Designing a minibinder for a YdeI/OmpD-like protein

The target is the bacteriocin resistance YdeI/OmpD-like protein from Rhodobacterales.

Target sequence: MPFPDFVEELLCWGWIDSVPRKVDSERSATRVSRRKPKSAWSGVNKRLVEKARSERAMTEAGEAAIAVAKENGMWTFLDDVEAGVVPDDLGRALGPLRERWDAWPKTYRRAWLEKIKSARTGATREKRIAACASAASADTPKAGLS

Starting binder: QRRIVRAESRGNPVDPLLNAGEKLGIADPLREAAREAPSDLPSQFRAVLRALLRSIDERGIPNVDIDLIHQ

This is the structural model for those sequences.
């Protein structure tokens, strides 16, 4: 990401960037495209939207993307993830390992919660919960996040 | 410090945006935005990016690949 303003300007127009990919030793590339209606909104995204509004930088296209997300529930989809809420099934899978989980850096805890929340099927969700519990058992918060 | 200077002299982060504009036939409004913006790099980058996004939105272009330089 070359500048902090990149993501903000994309949000102003209702666009999103992809995960950067390596082009060569000195460059990466990203694809920017219209944000899909079912794309989730992070706390960082919401803070950047408020910043853009205060600068009068938001466009009608950007506001329309937000309106779609509010109508379809995706505006608030990650709110529990952002708050660090441990869902009941993950809490049960961690059991006494919950203390180890609580000691992990916030960034890793959030990444696991988002990965689990984003599962499209119950089978995938169970697999991700098991991976998280395994990472807690080994005390390796990064293991399985990639 | 030498790597930062080399990156700036070789790969102005605005240039990948201008290159994308060239490929799409819309470079002129991007160059105009750069001329009108303050000379600091963050202002230049944002002004050109804004012009690019405005232009592609107006033309209904669905996506654009942008080569970026990591610092």
């Amino acid at each position: 990401m070359p500048f902090p303003d990149f993501v903000e300007e994309l949000l102003c127009w209702g666009w999103i960037d992809s995960v950067p990919r390596k082009v060569d030793s000195e460059r990466s590339a990203t694809r920017v495209s219209r944000r899909k209606p079912k794309s989730a909104w992070s706390g960082v995204n919401k803070r950047l939207v408020e910043k853009a509004r205060s600068e009068r930088a938001m466009t009608e296209a950007g506001e329309a993307a937000i309106a779609v997300a509010k109508e379809n529930g995706m505006w608030t989809f990650l709110d529990d993830v952002e708050a660090g809420v441990v869902p009941d099934d993950l809490g049960r899978a961690l059991g006494p390992l919950r203390e180890r989980w609580d000691a992990w850096p916030k960034t890793y805890r959030r990444a696991w919660l988002e990965k689990i929340k984003s599962a499209r099927t119950g089978a995938t969700r169970e697999k991700r919960i098991a991976a998280c519990a395994s990472a807690a058992s080994a005390d390796t918060p990064k293991a399985g996040l990639s | 410090q030498r790597r930062i200077v080399r990156a700036e002299s070789r790969g102005n982060p605005v240039d990948p945006l201008l290159n994308a504009g060239e490929k799409l036939g819309i470079a002129d409004p991007l160059r105009e935005a750069a001329r009108e913006a303050p000379s600091d790099l963050p202002s230049q980058f944002r002004a050109v990016l804004r012009a690019l996004l405005r232009s592609i939105d107006e033309r209904g272009i669905p996506n654009v690949d942008i080569d970026l330089i990591h610092q």

All structures and binding effects described here come from computer predictions, not measurements.

Problem: The binder's Arg54, in helix 3, rests against the target's Trp13. What does R54Y do?

Solution: The edit is predicted to be harmless, but brings no gain and is not kept. Tyr54 also lies on Trp13, so either side chain can probably cover that ring.

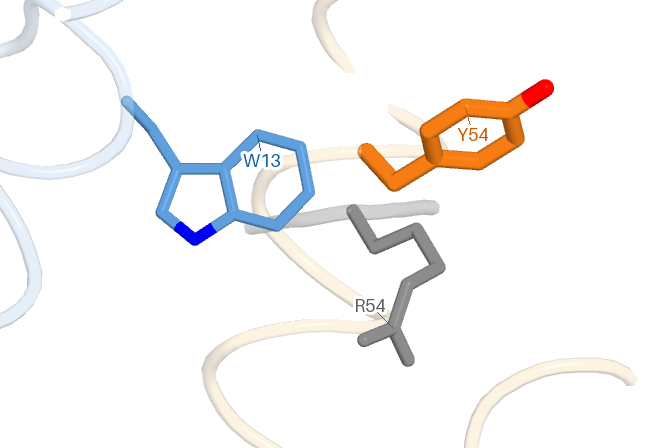
R54Y beside the target's Trp13, with the old side chain gray, the new one orange and target residues blue. Each close-up shows one of several predicted models, with close polar atoms joined by dashes; some don't hold up in repeat predictions, and the text doesn't count them.

Problem: The binder's Glu36, in helix 2, has no steady target contact, while Asp67, in strand 2, forms a salt bridge with the target's Arg27. How does E36R with D67E fare?

Solution: Predicted affinity increases, and this mutant becomes the best design so far. Arg36 makes no steady contact, and Glu67 keeps the bridge. Nearby, the binder's Leu68 gains packing on the target's Phe6, and Ile69 on the target's Arg27. The longer acid may let the strand settle better, though neither edit is tested alone.

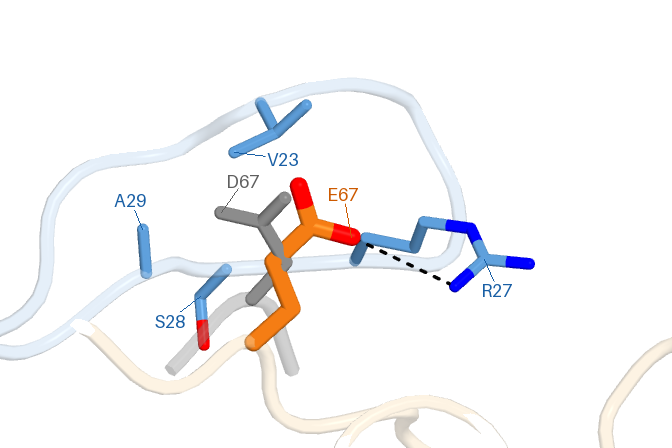
D67E with the target's Val23, Arg27, Ser28 and Ala29.

Problem: Two binder loop residues, Arg10 and Gly60, only graze the target's Glu26 and Arg34, respectively. What comes of R10H with G60D?

Solution: The mutant ranks about level with the best design so far and is set aside. His10 has no steady partner, while Asp60 forms a salt bridge with Arg34. The cost of shedding water or replacing a flexible glycine may offset that attraction.

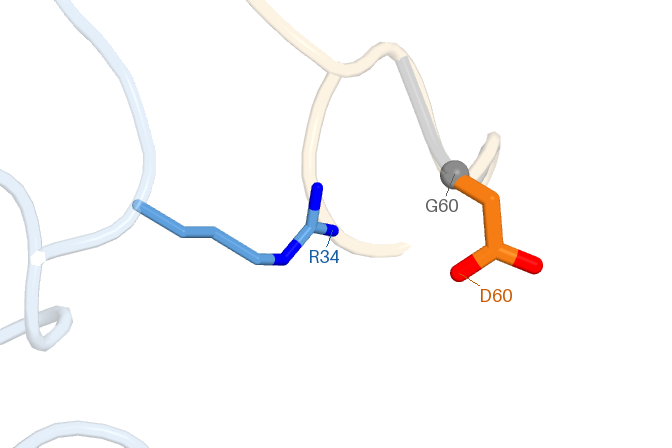
G60D beside the target's Arg34.

Problem: Ala34, in the binder's helix 2, makes no lasting contact with the target. Does A34L matter?

Solution: The edit is predicted to be harmful. Leu34 does not engage the target either, but the binder's Leu68 loses the target's Phe6. The extra bulk may disturb the binder's own packing; the contacts offer no direct explanation.

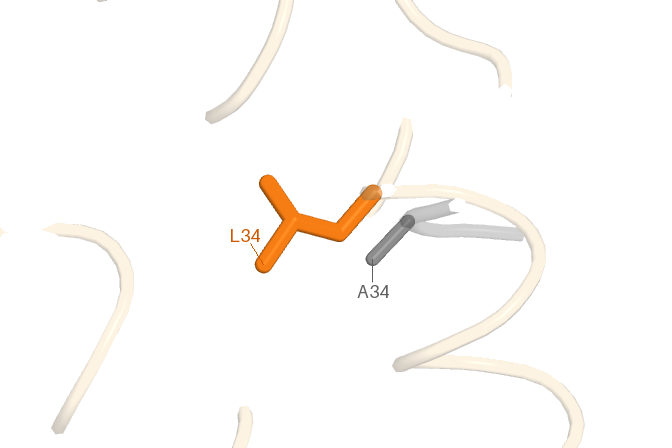
A34L, with no target residue close enough to draw.

Problem: The binder's Pro42, in helix 3, sits on the target's Phe3, and its terminal Gln71 brushes the target's Met1. What follows from P42K with Q71T?

Solution: The predicted effect is strongly negative. Neither new residue holds a steady contact. A flexible, charged lysine is probably a poor substitute for proline against an aromatic ring, although Q71T may share the blame.

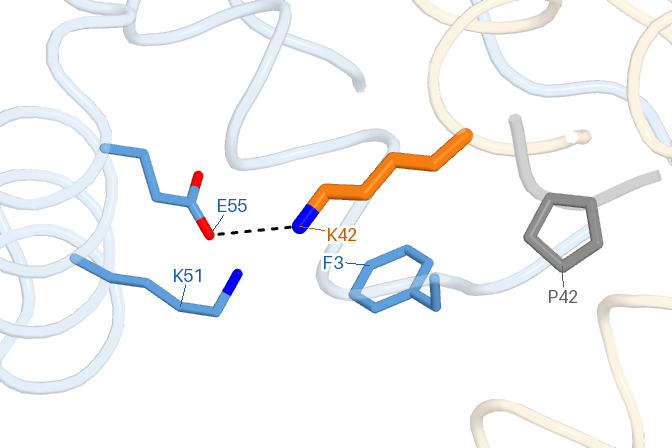
P42K with the target's Phe3, Lys51 and Glu55.

Problem: In the binder's helix 3, Leu41 lightly touches the target's Phe3, and Leu49 nestles against the target's Phe6 and Glu9. How do L41I and L49F do together?

Solution: They are predicted to destabilize the complex. Ile41 loses Phe3, and Phe49 adds the target's Leu10 to its contacts. The binder shifts, and its Leu68 and Ile69 lose their packing on the target's Phe6 and Arg27. The ring may be too bulky here, but the two edits cannot be separated.

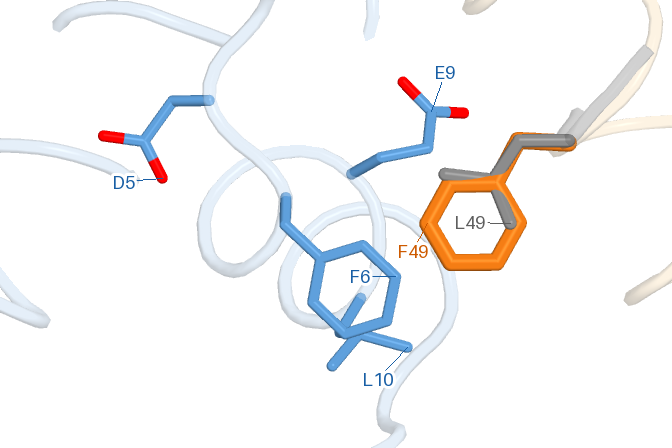
L49F among the target's Asp5, Phe6, Glu9 and Leu10.

Problem: The binder's Leu41 has only that light touch on the target's Phe3. What does L41P do on its own?

Solution: This mutant ranks worse. Pro41 has no steady contact, and the binder's Leu68 again leaves the target's Phe6. Like isoleucine, proline suits a helix less well than leucine, so this position may matter through local backbone shape.

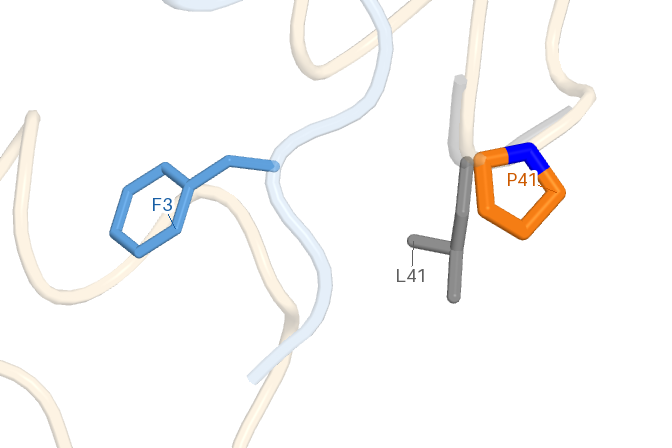
L41P near the target's Phe3.

Problem: The binder's Asp15, in helix 1, lacks a steady target partner, while Arg50, in helix 3, both packs and forms a salt bridge with the target's Glu9. What happens with D15E and R50K?

Solution: Predicted affinity decreases sharply, although both charges are preserved. Glu15 has no partner either, and Lys50 touches Glu9 without the bridge. The binder's Arg46, Leu68 and Ile69 also lose some packing. Lysine may fit less well than arginine with its broad, flat tip, but D15E could contribute.

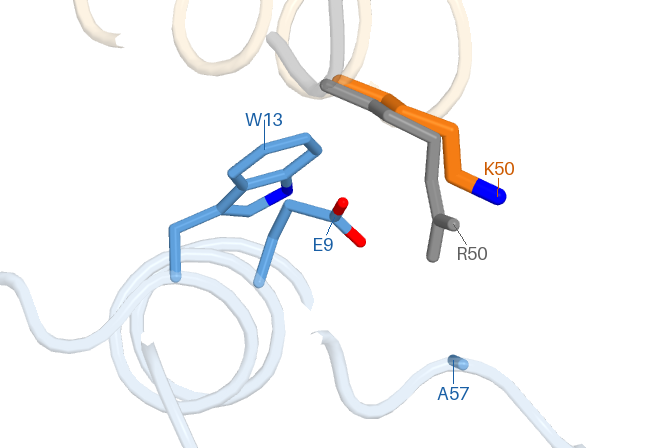
R50K with the target's Glu9, Trp13 and Ala57.

Problem: Arg46, in the binder's helix 3, lies near the target's Lys51 and forms salt bridges with the target's Asp5, Glu8, Glu9 and Glu55. What is the effect of R46S?

Solution: The edit is predicted to destabilize the complex severely. Ser46 touches only the target's Pro4, the bridges vanish and the binder moves. This acidic cluster appears to need a long, positive side chain, despite the lysine nearby.

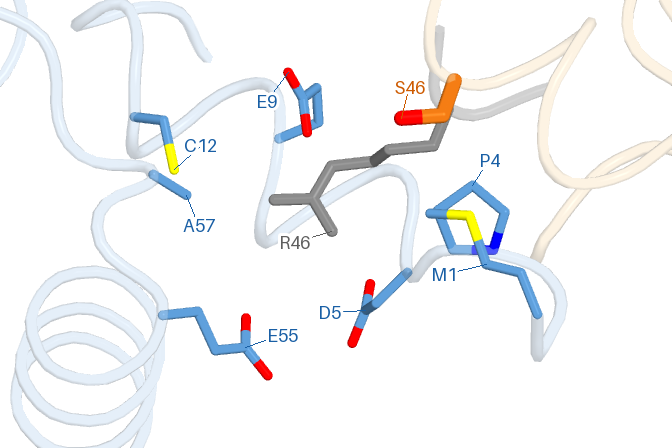
R46S with the target's Met1, Pro4, Asp5, Glu9, Cys12, Glu55 and Ala57.

Problem: In the binder's loop before strand 2, Pro62 skims the target's Trp15, Val32, Ser33 and Arg34, while Asn63 lies against the target's Arg31 and Ser33. How does P62T with N63E compare?

Solution: The predicted effect is negative. Yet Thr62 makes a backbone hydrogen bond with Arg34, and Glu63 keeps the packing and adds a salt bridge with Arg31. These gains do not explain the result; losing proline's rigidity is one possible cost.

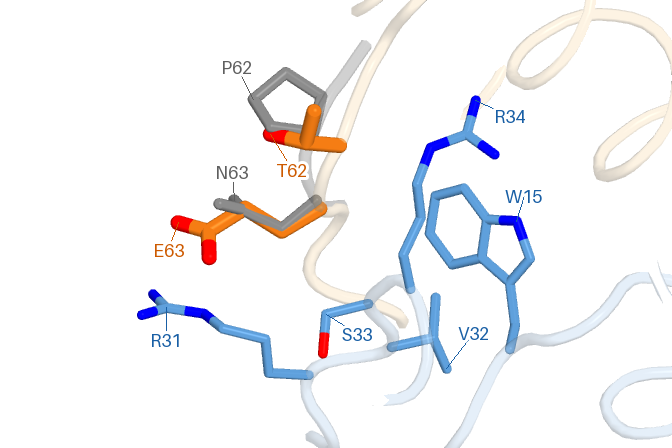
N63E and P62T with the target's Trp15, Arg31, Val32, Ser33 and Arg34.

Problem: The binder's Pro42 leans on the target's Phe3. What does the single edit P42W bring?

Solution: Predicted affinity decreases. Trp42 meets the target's Pro2 instead. The binder's Phe45 loses the target's Phe6, and Arg46 loses packing on the target's Glu8 and Glu9. Compact proline seems to seat this end of the helix better than a larger residue.

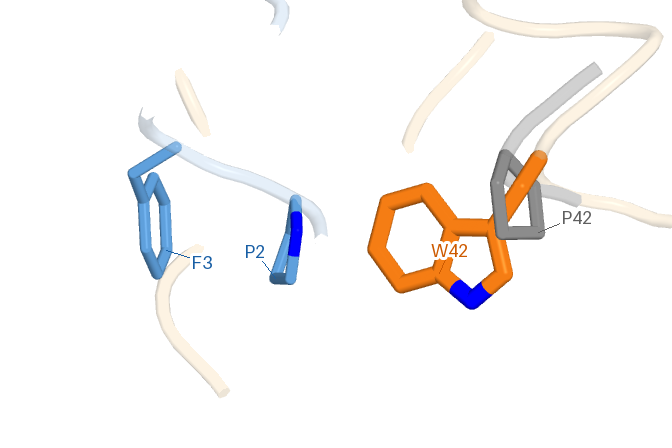
P42W beside the target's Pro2 and Phe3.

Problem: With the binder's Pro42 on the target's Phe3, and Leu49 on the target's Phe6 and Glu9, what do P42L and L49Y do?

Solution: The mutant ranks far worse. Leu42 moves to the target's Pro4, Tyr49 additionally reaches the target's Leu10, and the binder is repositioned, with Arg46 and Leu68 losing packing. Either edit could be responsible, since both put more bulk where it may crowd the helix.

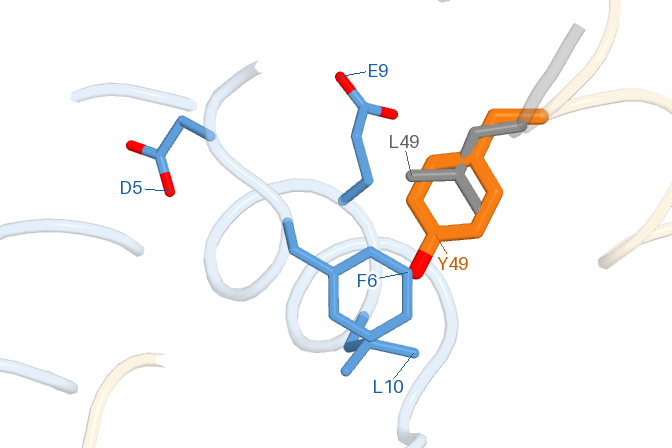
L49Y among the target's Asp5, Phe6, Glu9 and Leu10.

Problem: Leu68, in the binder's strand 2, touches the target's Pro2, Phe6 and Thr30, and its backbone hydrogen-bonds with that of the target's Ser28. How does L68I fare?

Solution: The swap is predicted to be harmful. Ile68 keeps the backbone bond but loses all that packing. Isoleucine branches nearer the backbone, so it probably cannot fill the same space.

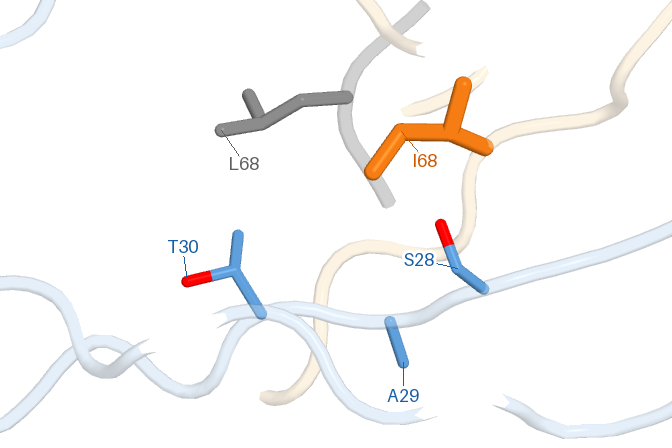
L68I, with the old binder laid onto the new pose, beside the target's Ser28, Ala29 and Thr30.

Problem: Next to Leu68 and those same contacts, the binder's His70 packs on the target's Met1, hydrogen-bonds to its backbone, and pairs backbones with the target's Glu26. What comes of L68V with H70E?

Solution: This pair ranks worse. Val68 retains only its backbone bond. Glu70 keeps the Glu26 pairing but trades Met1 for packing and a hydrogen bond with the target's Ser28. Valine likely lacks leucine's reach, though H70E may also matter.

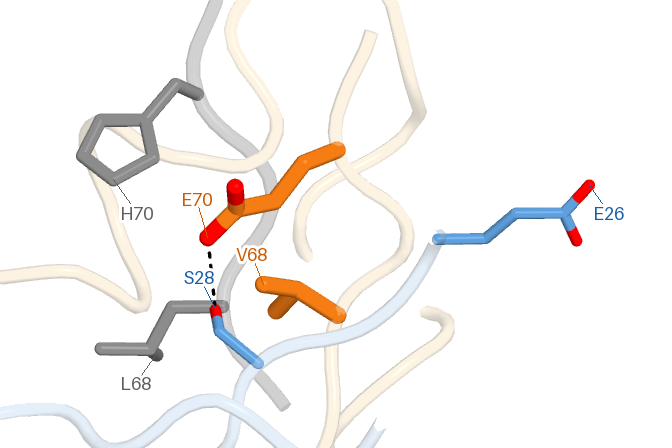
H70E and L68V, with the old binder laid onto the new pose, beside the target's Glu26 and Ser28.

Problem: The binder's Arg10 just grazes the target's Glu26, and Arg50 bridges to the target's Glu9. What does R10A with R50K do?

Solution: The combination is predicted to be very harmful. Ala10 has no steady contact, and Lys50 touches Glu9 and the target's Trp13 without a salt bridge. The binder's Arg46 and Leu68 again lose packing. Two large setbacks sharing R50K cast suspicion on lysine, although neither isolates it.

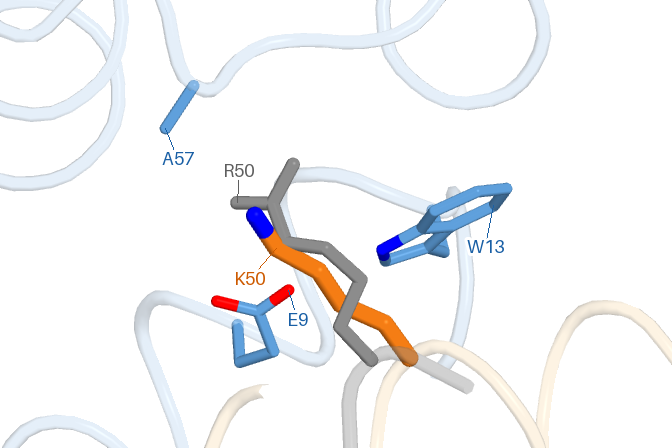
R50K with the target's Glu9, Trp13 and Ala57.

Problem: Asp57, in the binder's helix 3, rests on the target's Trp13. What happens with D57R?

Solution: The edit is predicted to stabilize the complex, and this mutant is now the best design so far. Arg57 keeps Trp13 and also reaches the target's Ala61. The binder shifts, bringing its Ile4 onto the target's Arg31 and its Glu8 into a salt bridge with the target's Arg27, while its Asn63 loses its packing. A long cation plausibly suits the tryptophan ring better than a short acid, though the rearrangement may supply part of the gain.

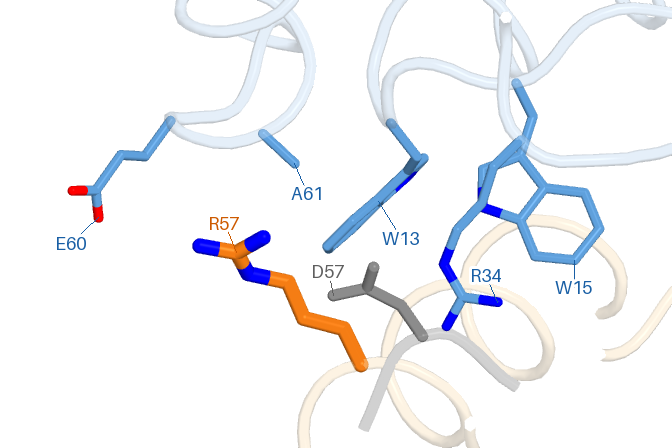
D57R with the target's Trp13, Trp15, Arg34, Glu60 and Ala61.

Problem: Leu53, in the binder's helix 3, fits against the target's Glu9, Leu10, Trp13 and Trp15. The binder's Glu67 now lies on the target's Ala29 and bridges to the target's Arg21 and Arg31. How do L53Y and E67R fare?

Solution: Predicted affinity decreases steeply. Tyr53 loses Glu9, and Arg67 keeps Ala29 but neither bridge. A positive charge among arginines is a likely cause, though tyrosine may also fit poorly.

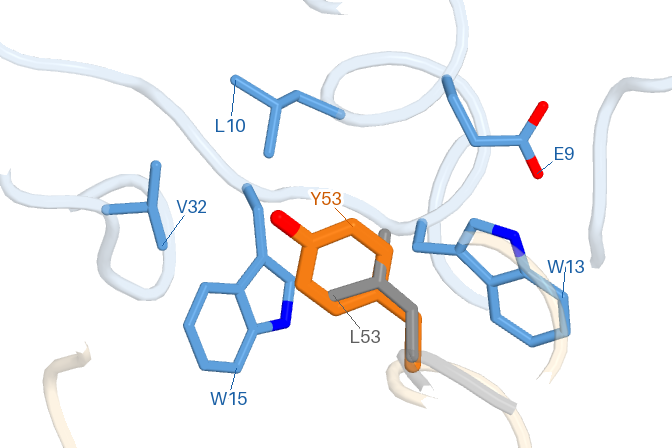
L53Y among the target's Glu9, Leu10, Trp13, Trp15 and Val32.

Problem: The binder's Arg50 still packs and forms a salt bridge with the target's Glu9. What does R50F do?

Solution: The predicted effect is about neutral, and the edit is not kept. Phe50 gives up the bridge but lies against both Glu9 and the target's Trp13. Aromatic packing may compensate, which suggests that the bridge is dispensable, at least with Arg57 present.

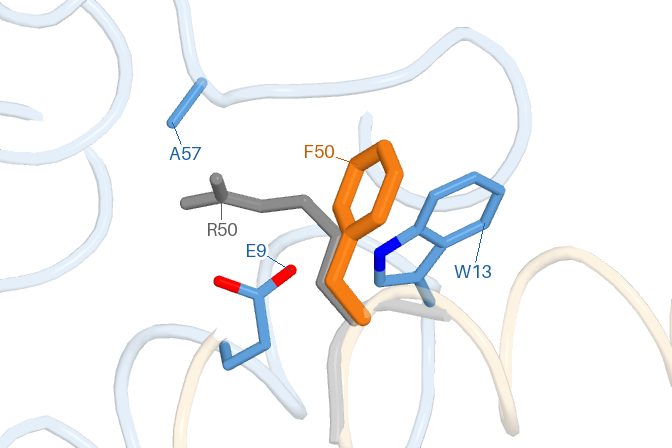
R50F with the target's Glu9, Trp13 and Ala57.

The best design overall carries E36R, D67E and D57R. It ranks far better than the start, and its interface is predicted with confidence.

Final binder: QRRIVRAESRGNPVDPLLNAGEKLGIADPLREAARRAPSDLPSQFRAVLRALLRSIRERGIPNVDIELIHQ

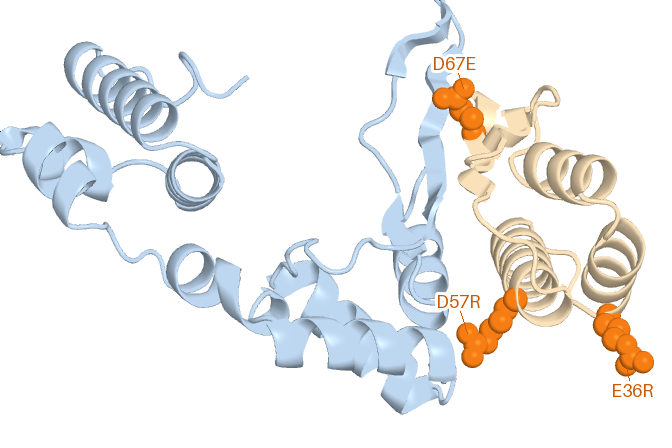
The final complex, with the target pale blue, the binder pale orange and the side chains that differ from the start as orange spheres.

The predictions favor a binder that lays a helix against the target's Phe3, Phe6, Glu9 and Trp13 and pairs a strand with the target's Ser28 to Val32. On the binder's helix, they favor Arg46 for the acidic cluster, aromatic Phe45 against the target's Phe3 and Phe6, and Arg57 by its Trp13. Leu41 and Pro42 are best retained, as are Leu49 and Leu53, where aromatic replacements appear only in poorer double mutants. Position 50 accepts arginine or phenylalanine, with lysine suspect, and position 54 accepts arginine or tyrosine.

On the binder's strand, the predictions favor an acid at 67 facing the target's arginines and leucine at 68 reaching its Phe6. They argue against a short residue at 46, bulk at 34 or 42, branching near the backbone at 68 and, less certainly, a positive charge at 67. Extra salt bridges from the loop before the strand bring no predicted gain in the mutants tried.